Client: The target is a Cupin 2 conserved barrel domain-containing protein from Streptomyces.

Target sequence: MTTRIPTSVQGHDKSSAHAIAAPHADNGRRTLPCRKKAMEMPKVSRDTATQGGDYGAVVDRSEVFGDYTVDFLTFREDVDHRPLLKGLPDDRCQGPHWGYVFRGELTFHYADHDEVYHEGDAFYAPAGHVPVHTEPGSEYLQISPSDELRRTSEVIMKNFTAQRPQG

Starting nanobody sequence: QVQLVESGGGMVQPGGSLRLSCAASGFTFRRSMMSWVRRAPGKGPEWVSVIFSDSDITSYADSVEGRFTISRDNAKNTLYLQMNSLKPEDTALYYCARVELTSGGTVEYWGQGTQVTVSS

Predicted complex (target, then binder):
């Protein structure tokens, strides 16, 4: 939990085009009856997440919040995902990720360049990426649309069982 | 120490069904990816099916898709394979396996196996 917060030092431009239009589907009109604890915001940390798995080189602890999945990922070993993503369009991940690197660094391969994300970076990885290098010991968060994450995970799983040991 | 013990094999006629079970101990089963592998007489191992720690994500070899269903009960540390519409070519020793990813690829830790024989 990062306690440093700030506030900003700027605030001169107001054309925030982010007009917050509510998501287009349910417009926030809450029909829940009551609640006492309904005012608490959902949250998760690596140690409290209820889902995920330990796959050896990678440990994932995760939680679903609405249509998005939060993954806390720890890499014990470097993993190149190129063999794992074969079968997706262009053999690349199609789901965007928003993330933050707690420790270490990771390299995402795009069609015409690589991007390296370092400790302390918040990042956005649009569709079309492949994680190709993750420094052992790295830890990062990513937030992804759950349906796209599930489709990618199904391809990764099929390729896990087909991948030959390197050796 | 990791133990995987398969059961439920046997003889069955073509078109029949069997359900295999695998009792797991010595590791955190609910967090592990699990698979079934089979070895037919005179052949090398053939991957059959895999399931993530999240039981909703599964994958199957083309030769069994539509006929076999992998599932798990994390409260009982047990992996299952429901095999329907069995064919003689499904005859094999079936192993339960824990699957891990390494930097050099995947590795599998197998149990002792349970024999399935499909013949008239």
């Amino acid at each position: 939990m990062t306690t440093r917060i700030p506030t900003s030092v700027q605030g001169h431009d107001k054309s925030s085009a982010h007009a917050i239009a509510a998501p287009h589907a349910d417009n926030g009109r809450r029909t829940l009856p009551c609640r006492k604890k309904a005012m608490e915001m959902p949250k998760v940390s690596r140690d409290t997440a209820t889902q995920g798995g330990d796959y050896g080189a990678v440990v994932d602890r995760s939680e679903v919040f609405g249509d998005y999945t939060v993954d806390f990922l720890t890499f014990r070993e470097d993993v190149d995902h190129r063999p794992l993503l074969k079968g997706l369009p262009d053999d690349r991940c199609q789901g965007p990720h928003w993330g933050y690197v707690f420790r270490g660094e990771l390299t995402f391969h795009y069609a015409d360049h690589d991007e390296v994300y370092h400790e302390g970076d918040a990042f956005y990885a649009p569709a079309g990426h492949v994680p190709v290098h993750t420094e052992p010991g790295s830890e990062y968060l990513q937030i992804s649309p759950s349906d796209e994450l599930r489709r990618t995970s199904e391809v990764i799983m099929k390729n896990f069982t087909a991948q030959r040991p390197q050796g | 120490q990791v133990q995987l013990v398969e059961s439920g094999g046997g003889m069955v006629q073509p078109g029949g069904s069997l359900r295999l079970s695998c009792a797991a101990s010595g590791f955190t089963f609910r967090r592990s990816m699990m698979s079934w592998v089979r070895r037919a007489p005179g052949k090398g191992p053939e991957w059959v099916s895999v399931i993530f720690s999240d039981s909703d994500i599964t994958s199957y070899a083309d030769s069994v898709e539509g006929r076999f269903t992998i599932s798990r009960d994390n409260a009982k540390n047990t992996l299952y394979l429901q095999m329907n519409s069995l064919k003689p070519e499904d005859t094999a020793l079936y192993y339960c396996a824990r699957v891990e990813l390494t930097s050099g690829g995947t590795v599998e830790y197998w149990g002792q196996g349970t024999q399935v024989t499909v013949s008239s």

Consultant: All structures and binding effects here are computed predictions, not measurements.

Client: The first candidate puts leucine in place of Arg31 in the binder's CDR1. The arginine touches target Gly53, hydrogen-bonds to the backbones of Gln51 and Asp54, and sits near the like-charged Arg61. Does the edit weaken the predicted interaction?

Consultant: No, the predicted interaction is essentially unaffected, so the start remains the running best. Leucine keeps the Gly53 and Asp54 contacts. The pose shifts and binder Arg30 approaches target Arg61, perhaps replacing one repulsion with another.

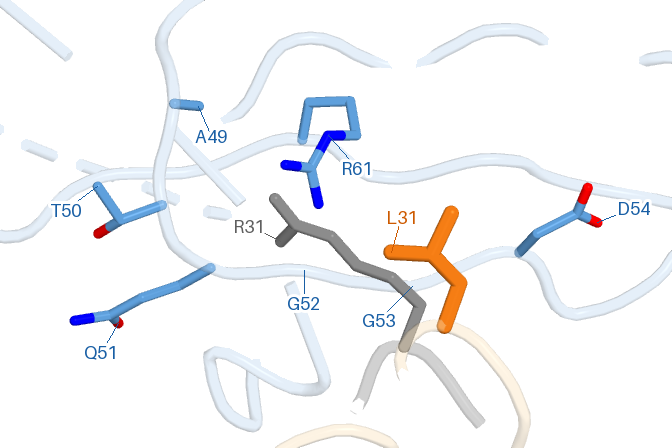
Leucine in place of Arg31 near target Gly53, Asp54 and Arg61, with the old side chain gray, the new one orange and target residues blue. These views use one predicted model apiece and draw its polar contacts as dashes; the text follows the consensus of the predictions, so the two can differ.

Client: In CDR2, binder Asp56 hydrogen-bonds through its backbone to target Arg150. With tryptophan in its place, how well is the binder expected to bind?

Consultant: Probably less well, by the predictions. The binder shifts and tryptophan finds no stable contact, suggesting that its bulk displaces the backbone from Arg150.

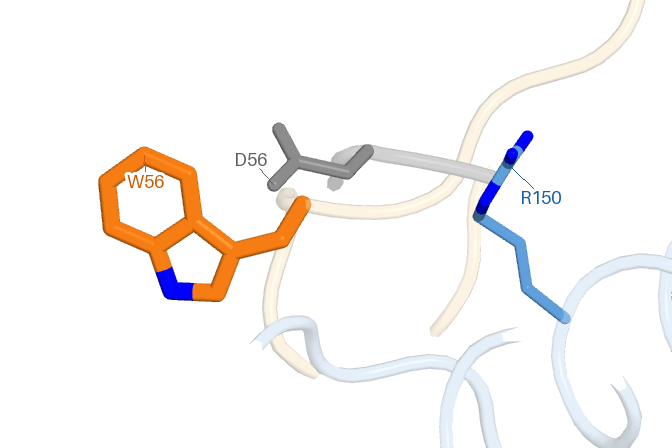
Tryptophan in place of Asp56, with target Arg150.

Client: Would predicted binding be better or worse with asparagine in place of Arg31 and alanine in place of Ser103? The arginine lies along target Gln51 to Asp54, while the CDR3 serine hydrogen-bonds to target Glu77.

Consultant: Worse, the predictions suggest. Both positions retain only their backbone bonds, although the binder's own Asp54 now reaches target Gln51 and Gly52. The lost side-chain contacts may matter, but neither edit can be blamed alone.

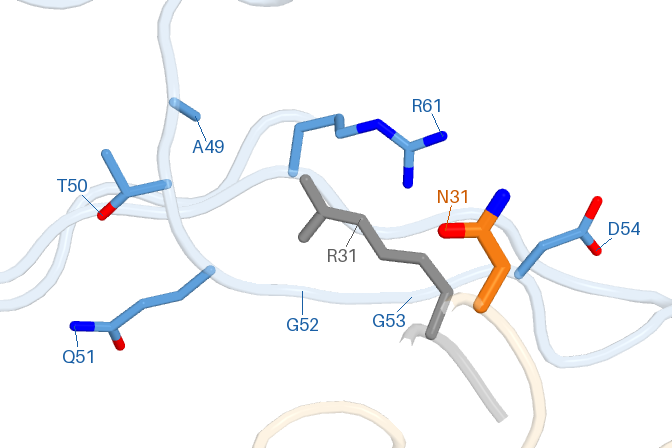
Asparagine in place of Arg31, beside target Gln51 to Asp54.

Client: Binder Gly104, in CDR3, has no lasting target contact. Is arginine in its place expected to weaken the interaction?

Consultant: No, the modelled interaction hardly changes. Arginine finds no partner either, which probably explains why its charge adds nothing.

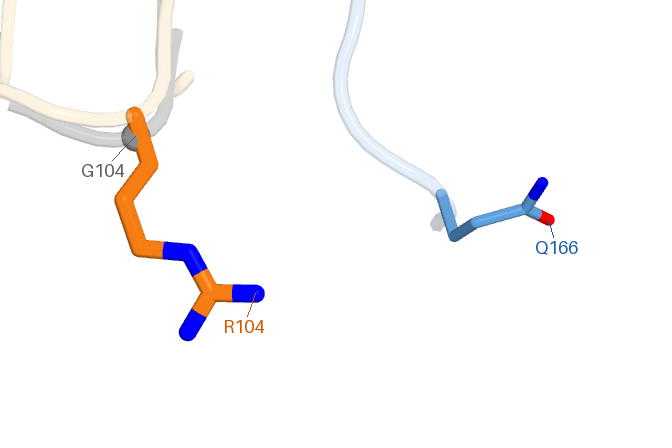
Arginine in place of Gly104, near target Gln166.

Client: Binder Phe52, in CDR2, rests against target Met157. How well is the binder predicted to bind with methionine in its place?

Consultant: Probably better than before, as computed, and this becomes the running best. Met52 touches both target Met157 and Tyr55. A flexible nonpolar chain may fit between them more easily than a rigid ring.

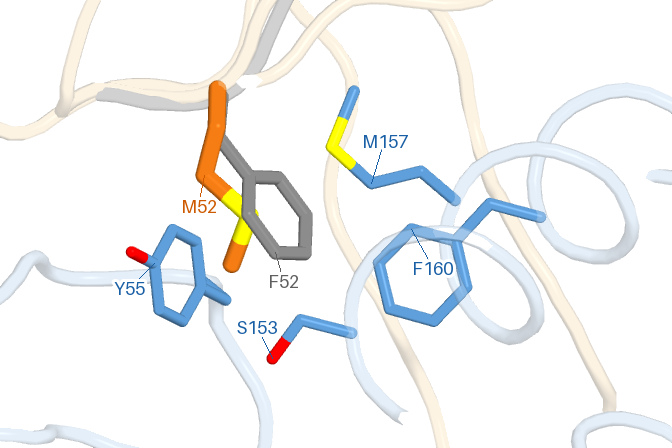
Methionine in place of Phe52, with target Tyr55 and Met157.

Client: With Met52 carried forward, binder Arg31 touches target Gly53 and Arg61 and bonds to the Gly52 and Asp54 backbones. Would modelled binding be better or worse with tryptophan in its place?

Consultant: Neither, it is predicted to be similar, so arginine stays. Tryptophan spreads over target Gln51 through Asp54 and Arg61, keeping the Asp54 bond. The broader packing may only make up for the lost bond to Gly52.

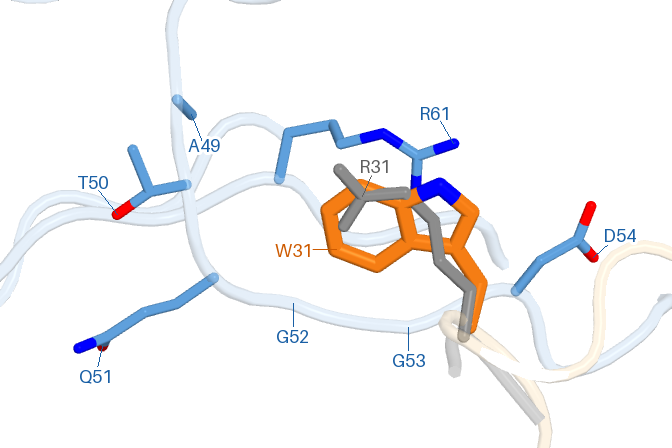
Tryptophan in place of Arg31, with target Gln51 to Asp54 and Arg61.

Client: Binder Ser53, in CDR2, hydrogen-bonds to target Tyr55 and the Gly52 backbone. Does alanine in its place weaken the computed interaction?

Consultant: No, essentially no change is expected. Alanine loses those bonds but sits against Tyr55, and binder Asp56 gains a salt bridge to target Arg150, which may compensate.

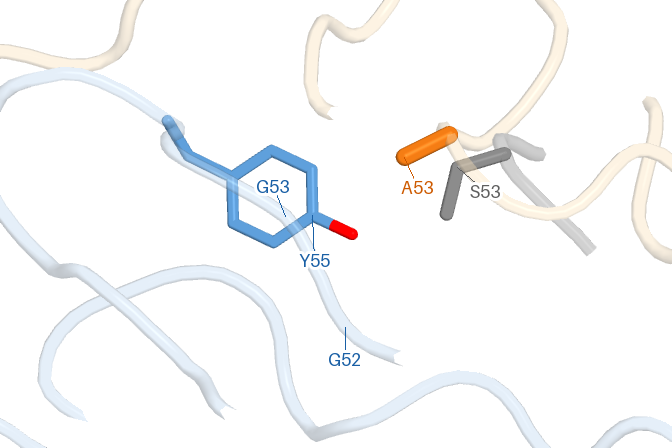
Alanine in place of Ser53, beside target Gly52, Gly53 and Tyr55.

Client: Binder Ile57, also in CDR2, leans on Arg150 and Glu154 in a target helix. How well is the binder expected to bind with tyrosine in its place?

Consultant: Probably less well, according to the modelling. The pose moves, and tyrosine meets target Glu154 and Met157 while leaving Arg150. The ring may be too large to sit as isoleucine does.

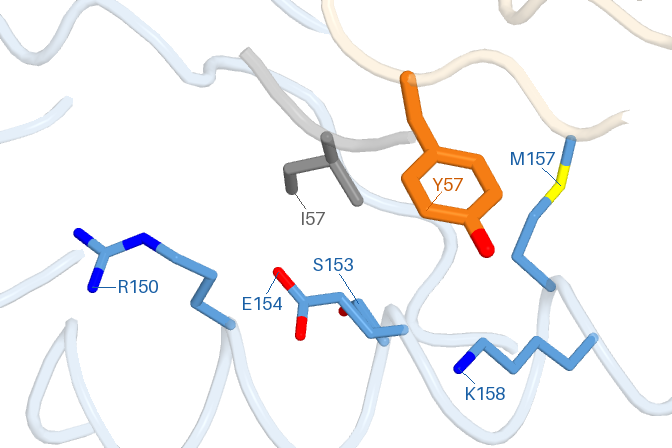
Tyrosine in place of Ile57, with target Arg150, Glu154 and Met157.

Client: Binder Val107, in CDR3, makes no consistent contact with the target. Would computed binding be better or worse with leucine in its place?

Consultant: Neither, predicted binding is similar. Leucine also lacks a stable partner, and a new contact between binder Val99 and target Phe160 brings no evident benefit.

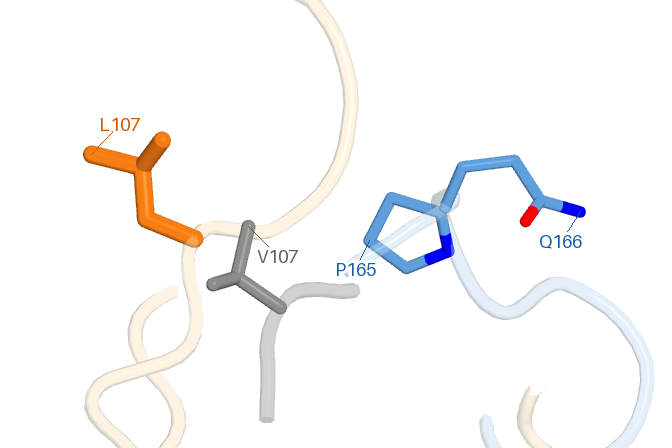
Leucine in place of Val107, near target Pro165 and Gln166.

Client: Binder Ser55, in CDR2, likewise has no firm contact. Is glycine in its place predicted to weaken the interaction?

Consultant: No, the computed interaction is much the same, although the pose shifts and binder Glu100 leaves target Gly56. Glycine engages nothing either, so this side chain seems dispensable.

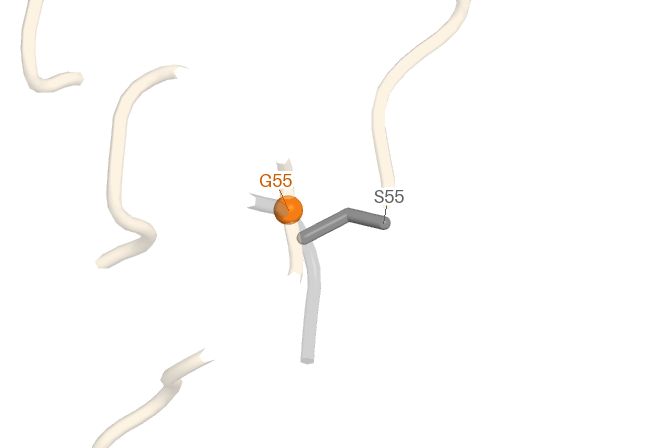
Glycine in place of Ser55, with no target residue close enough to draw.

Client: Binder Ile57 contacts target Arg150 and Glu154. How well is the binder expected to bind with tryptophan in its place?

Consultant: Probably less well, by the predictions. Like tyrosine, it trades target Arg150 for Met157 and shifts the pose, again suggesting a poor fit for large rings.

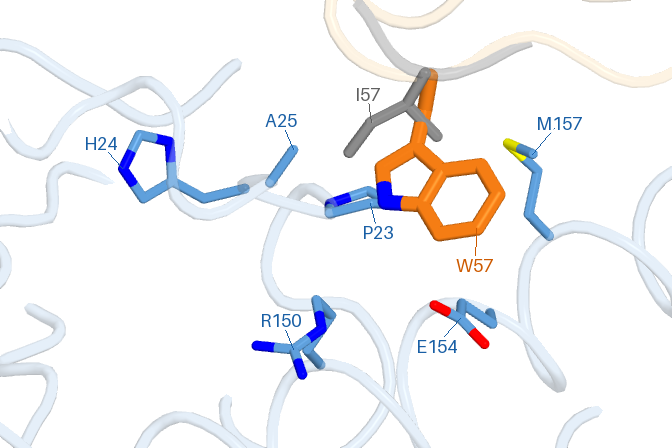
Tryptophan in place of Ile57 near target Arg150, Glu154 and Met157, with the earlier binder overlaid on the new pose.

Client: Binder Leu101, in CDR3, touches target Val79 and Phe160 and pairs its backbone with those of Tyr55 and Ala57. Would modelled binding be better or worse with tyrosine in its place?

Consultant: Neither, it is expected to be similar. In a shifted pose, the backbone bonds survive and the ring lies against Tyr55 instead. Binder Val99 takes up target Phe160, and binder Asp56 forms a salt bridge with target Arg150, plausibly offsetting the lost packing.

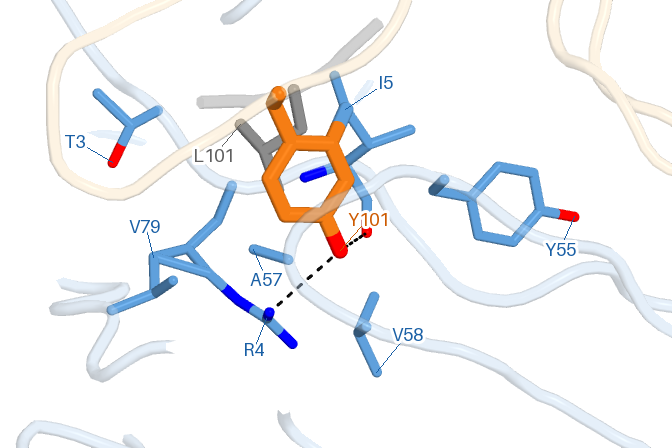
Tyrosine in place of Leu101, with target Tyr55, Ala57 and Val79.

Client: The next candidate has tryptophan in place of Arg31 and leucine in place of Met33, both in CDR1. The arginine meets target Gly52 to Asp54 and Arg61, and the methionine touches target Tyr55, Met157 and Phe160. Is the pair expected to weaken the interaction?

Consultant: No, the predicted interaction tightens, and both edits join the running best. Trp31 covers target Gln51 to Gly53 and Arg61, while Leu33 keeps Tyr55 and Met157. The pose shifts, adding hydrogen bonds from binder Ser59 to target Thr161 and binder Glu108 to target Gly167. Since Trp31 alone is neutral, Leu33 seems to matter, by itself or in combination.

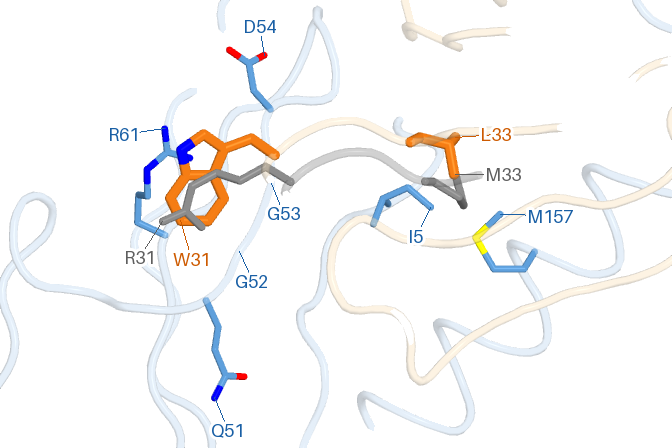
Tryptophan in place of Arg31 and leucine in place of Met33, with target Gly53, Arg61 and Met157.

Client: Binder Val50, in CDR2, nestles against target Met157, Phe160 and Thr161. How well is the binder predicted to bind with tyrosine in its place?

Consultant: Probably less well, as modelled. Tyrosine loses Phe160, and binder framework residues Val37, Pro45 and Trp47 all leave target Pro165. The larger side chain may wedge the surfaces apart.

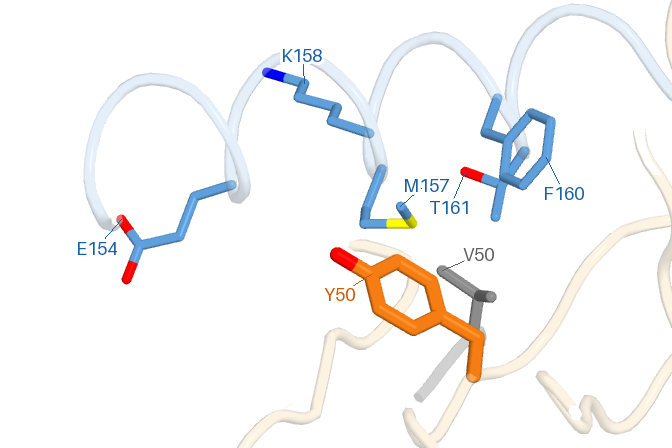
Tyrosine in place of Val50, with target Met157, Phe160 and Thr161.

Client: Binder Glu108, in CDR3, hydrogen-bonds to the backbone of target Gln166 and Gly167. Would computed binding be better or worse with aspartate in its place?

Consultant: Better, by the predictions, making this the running best. The shorter aspartate has no stable contact itself. As the pose shifts, binder Met52 regains target Tyr55, Leu101 reaches target Ile156 and Ser103 bonds to target Gln163, while bonds to target Ala57 and Glu77 disappear. Releasing the target's tail may let CDR3 settle differently, but the contacts give no clear explanation.

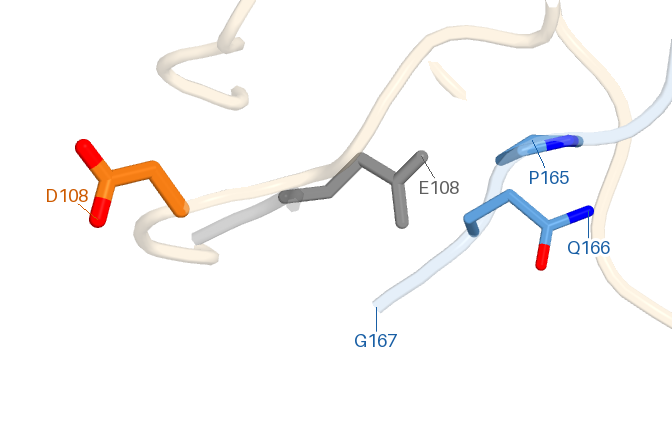
Aspartate in place of Glu108, near target Pro165, Gln166 and Gly167.

Client: Binder Ser53 now bonds to the backbone of target Gly52, and Asp56 to target Arg150. Does isoleucine in place of Ser53, with asparagine in place of Asp56, weaken the modelled interaction?

Consultant: Yes, it is predicted to weaken. Isoleucine touches target Gly52 and Gly53 without hydrogen bonding, asparagine loses Arg150, and binder Trp31 leaves Gly53. Crowding or lost polar bonds could be responsible, and the edits cannot be separated.

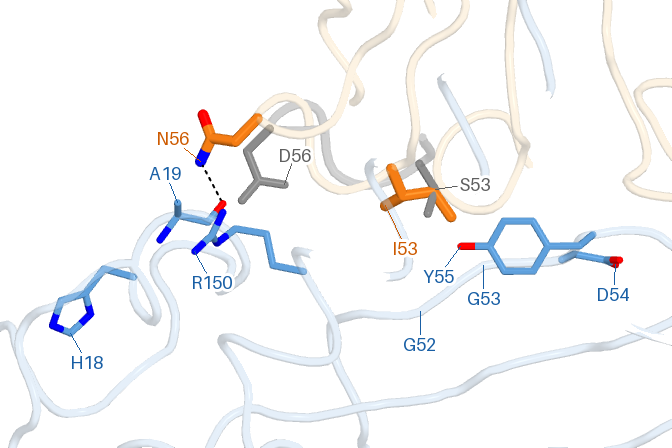
Isoleucine in place of Ser53 and asparagine in place of Asp56, with target Gly52, Gly53 and Arg150.

Client: Binder Ser103 touches target Pro83 and bonds through its backbone to Gln163. How well is the binder expected to bind with phenylalanine in its place?

Consultant: Probably about as well, as computed, so serine stays. The ring rests on Pro83 and Gln163, perhaps balancing the lost hydrogen bond.

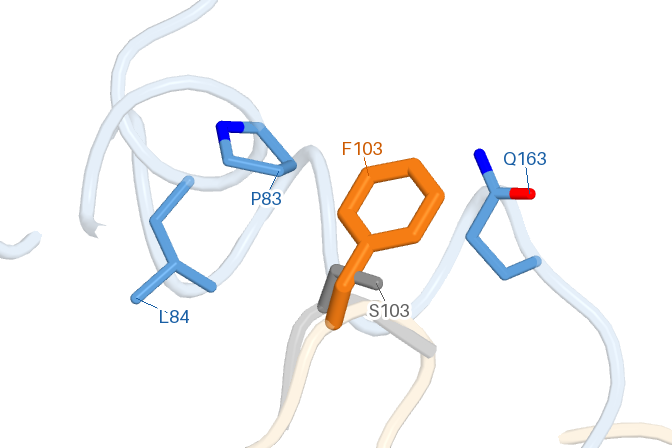
Phenylalanine in place of Ser103, with target Pro83, Leu84 and Gln163.

Client: Which candidate is best overall?

Consultant: The one carrying Trp31, Leu33, Met52 and Asp108, which is predicted to bind far better than the start, with a confidently modelled interface.

Its sequence: QVQLVESGGGMVQPGGSLRLSCAASGFTFRWSLMSWVRRAPGKGPEWVSVIMSDSDITSYADSVEGRFTISRDNAKNTLYLQMNSLKPEDTALYYCARVELTSGGTVDYWGQGTQVTVSS

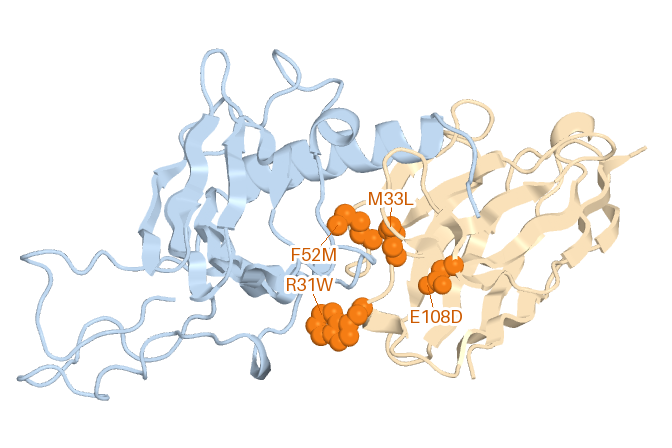
The final complex, with the target pale blue, the binder pale orange and side chains that differ from the start as orange spheres.

Client: What does this target want from a binder?

Consultant: The predictions favor moderately sized nonpolar side chains at binder positions 33, 50, 52, 57 and 101, covering target Tyr55 and the helix around Met157 and Phe160. Binder Trp47 extends that surface to target Pro165, and framework Asp62 and Glu65 form salt bridges with target Lys158.

Binder position 31 accepts several side chains, and its backbone bond to target Asp54 persists throughout. Aspartate is favored over glutamate at 108, while the edits at 55, 104 and 107 make little difference. The predictions argue against large aromatic rings at 50, 56 and 57, and against pairing Asn31 with Ala103 or Ile53 with Asn56.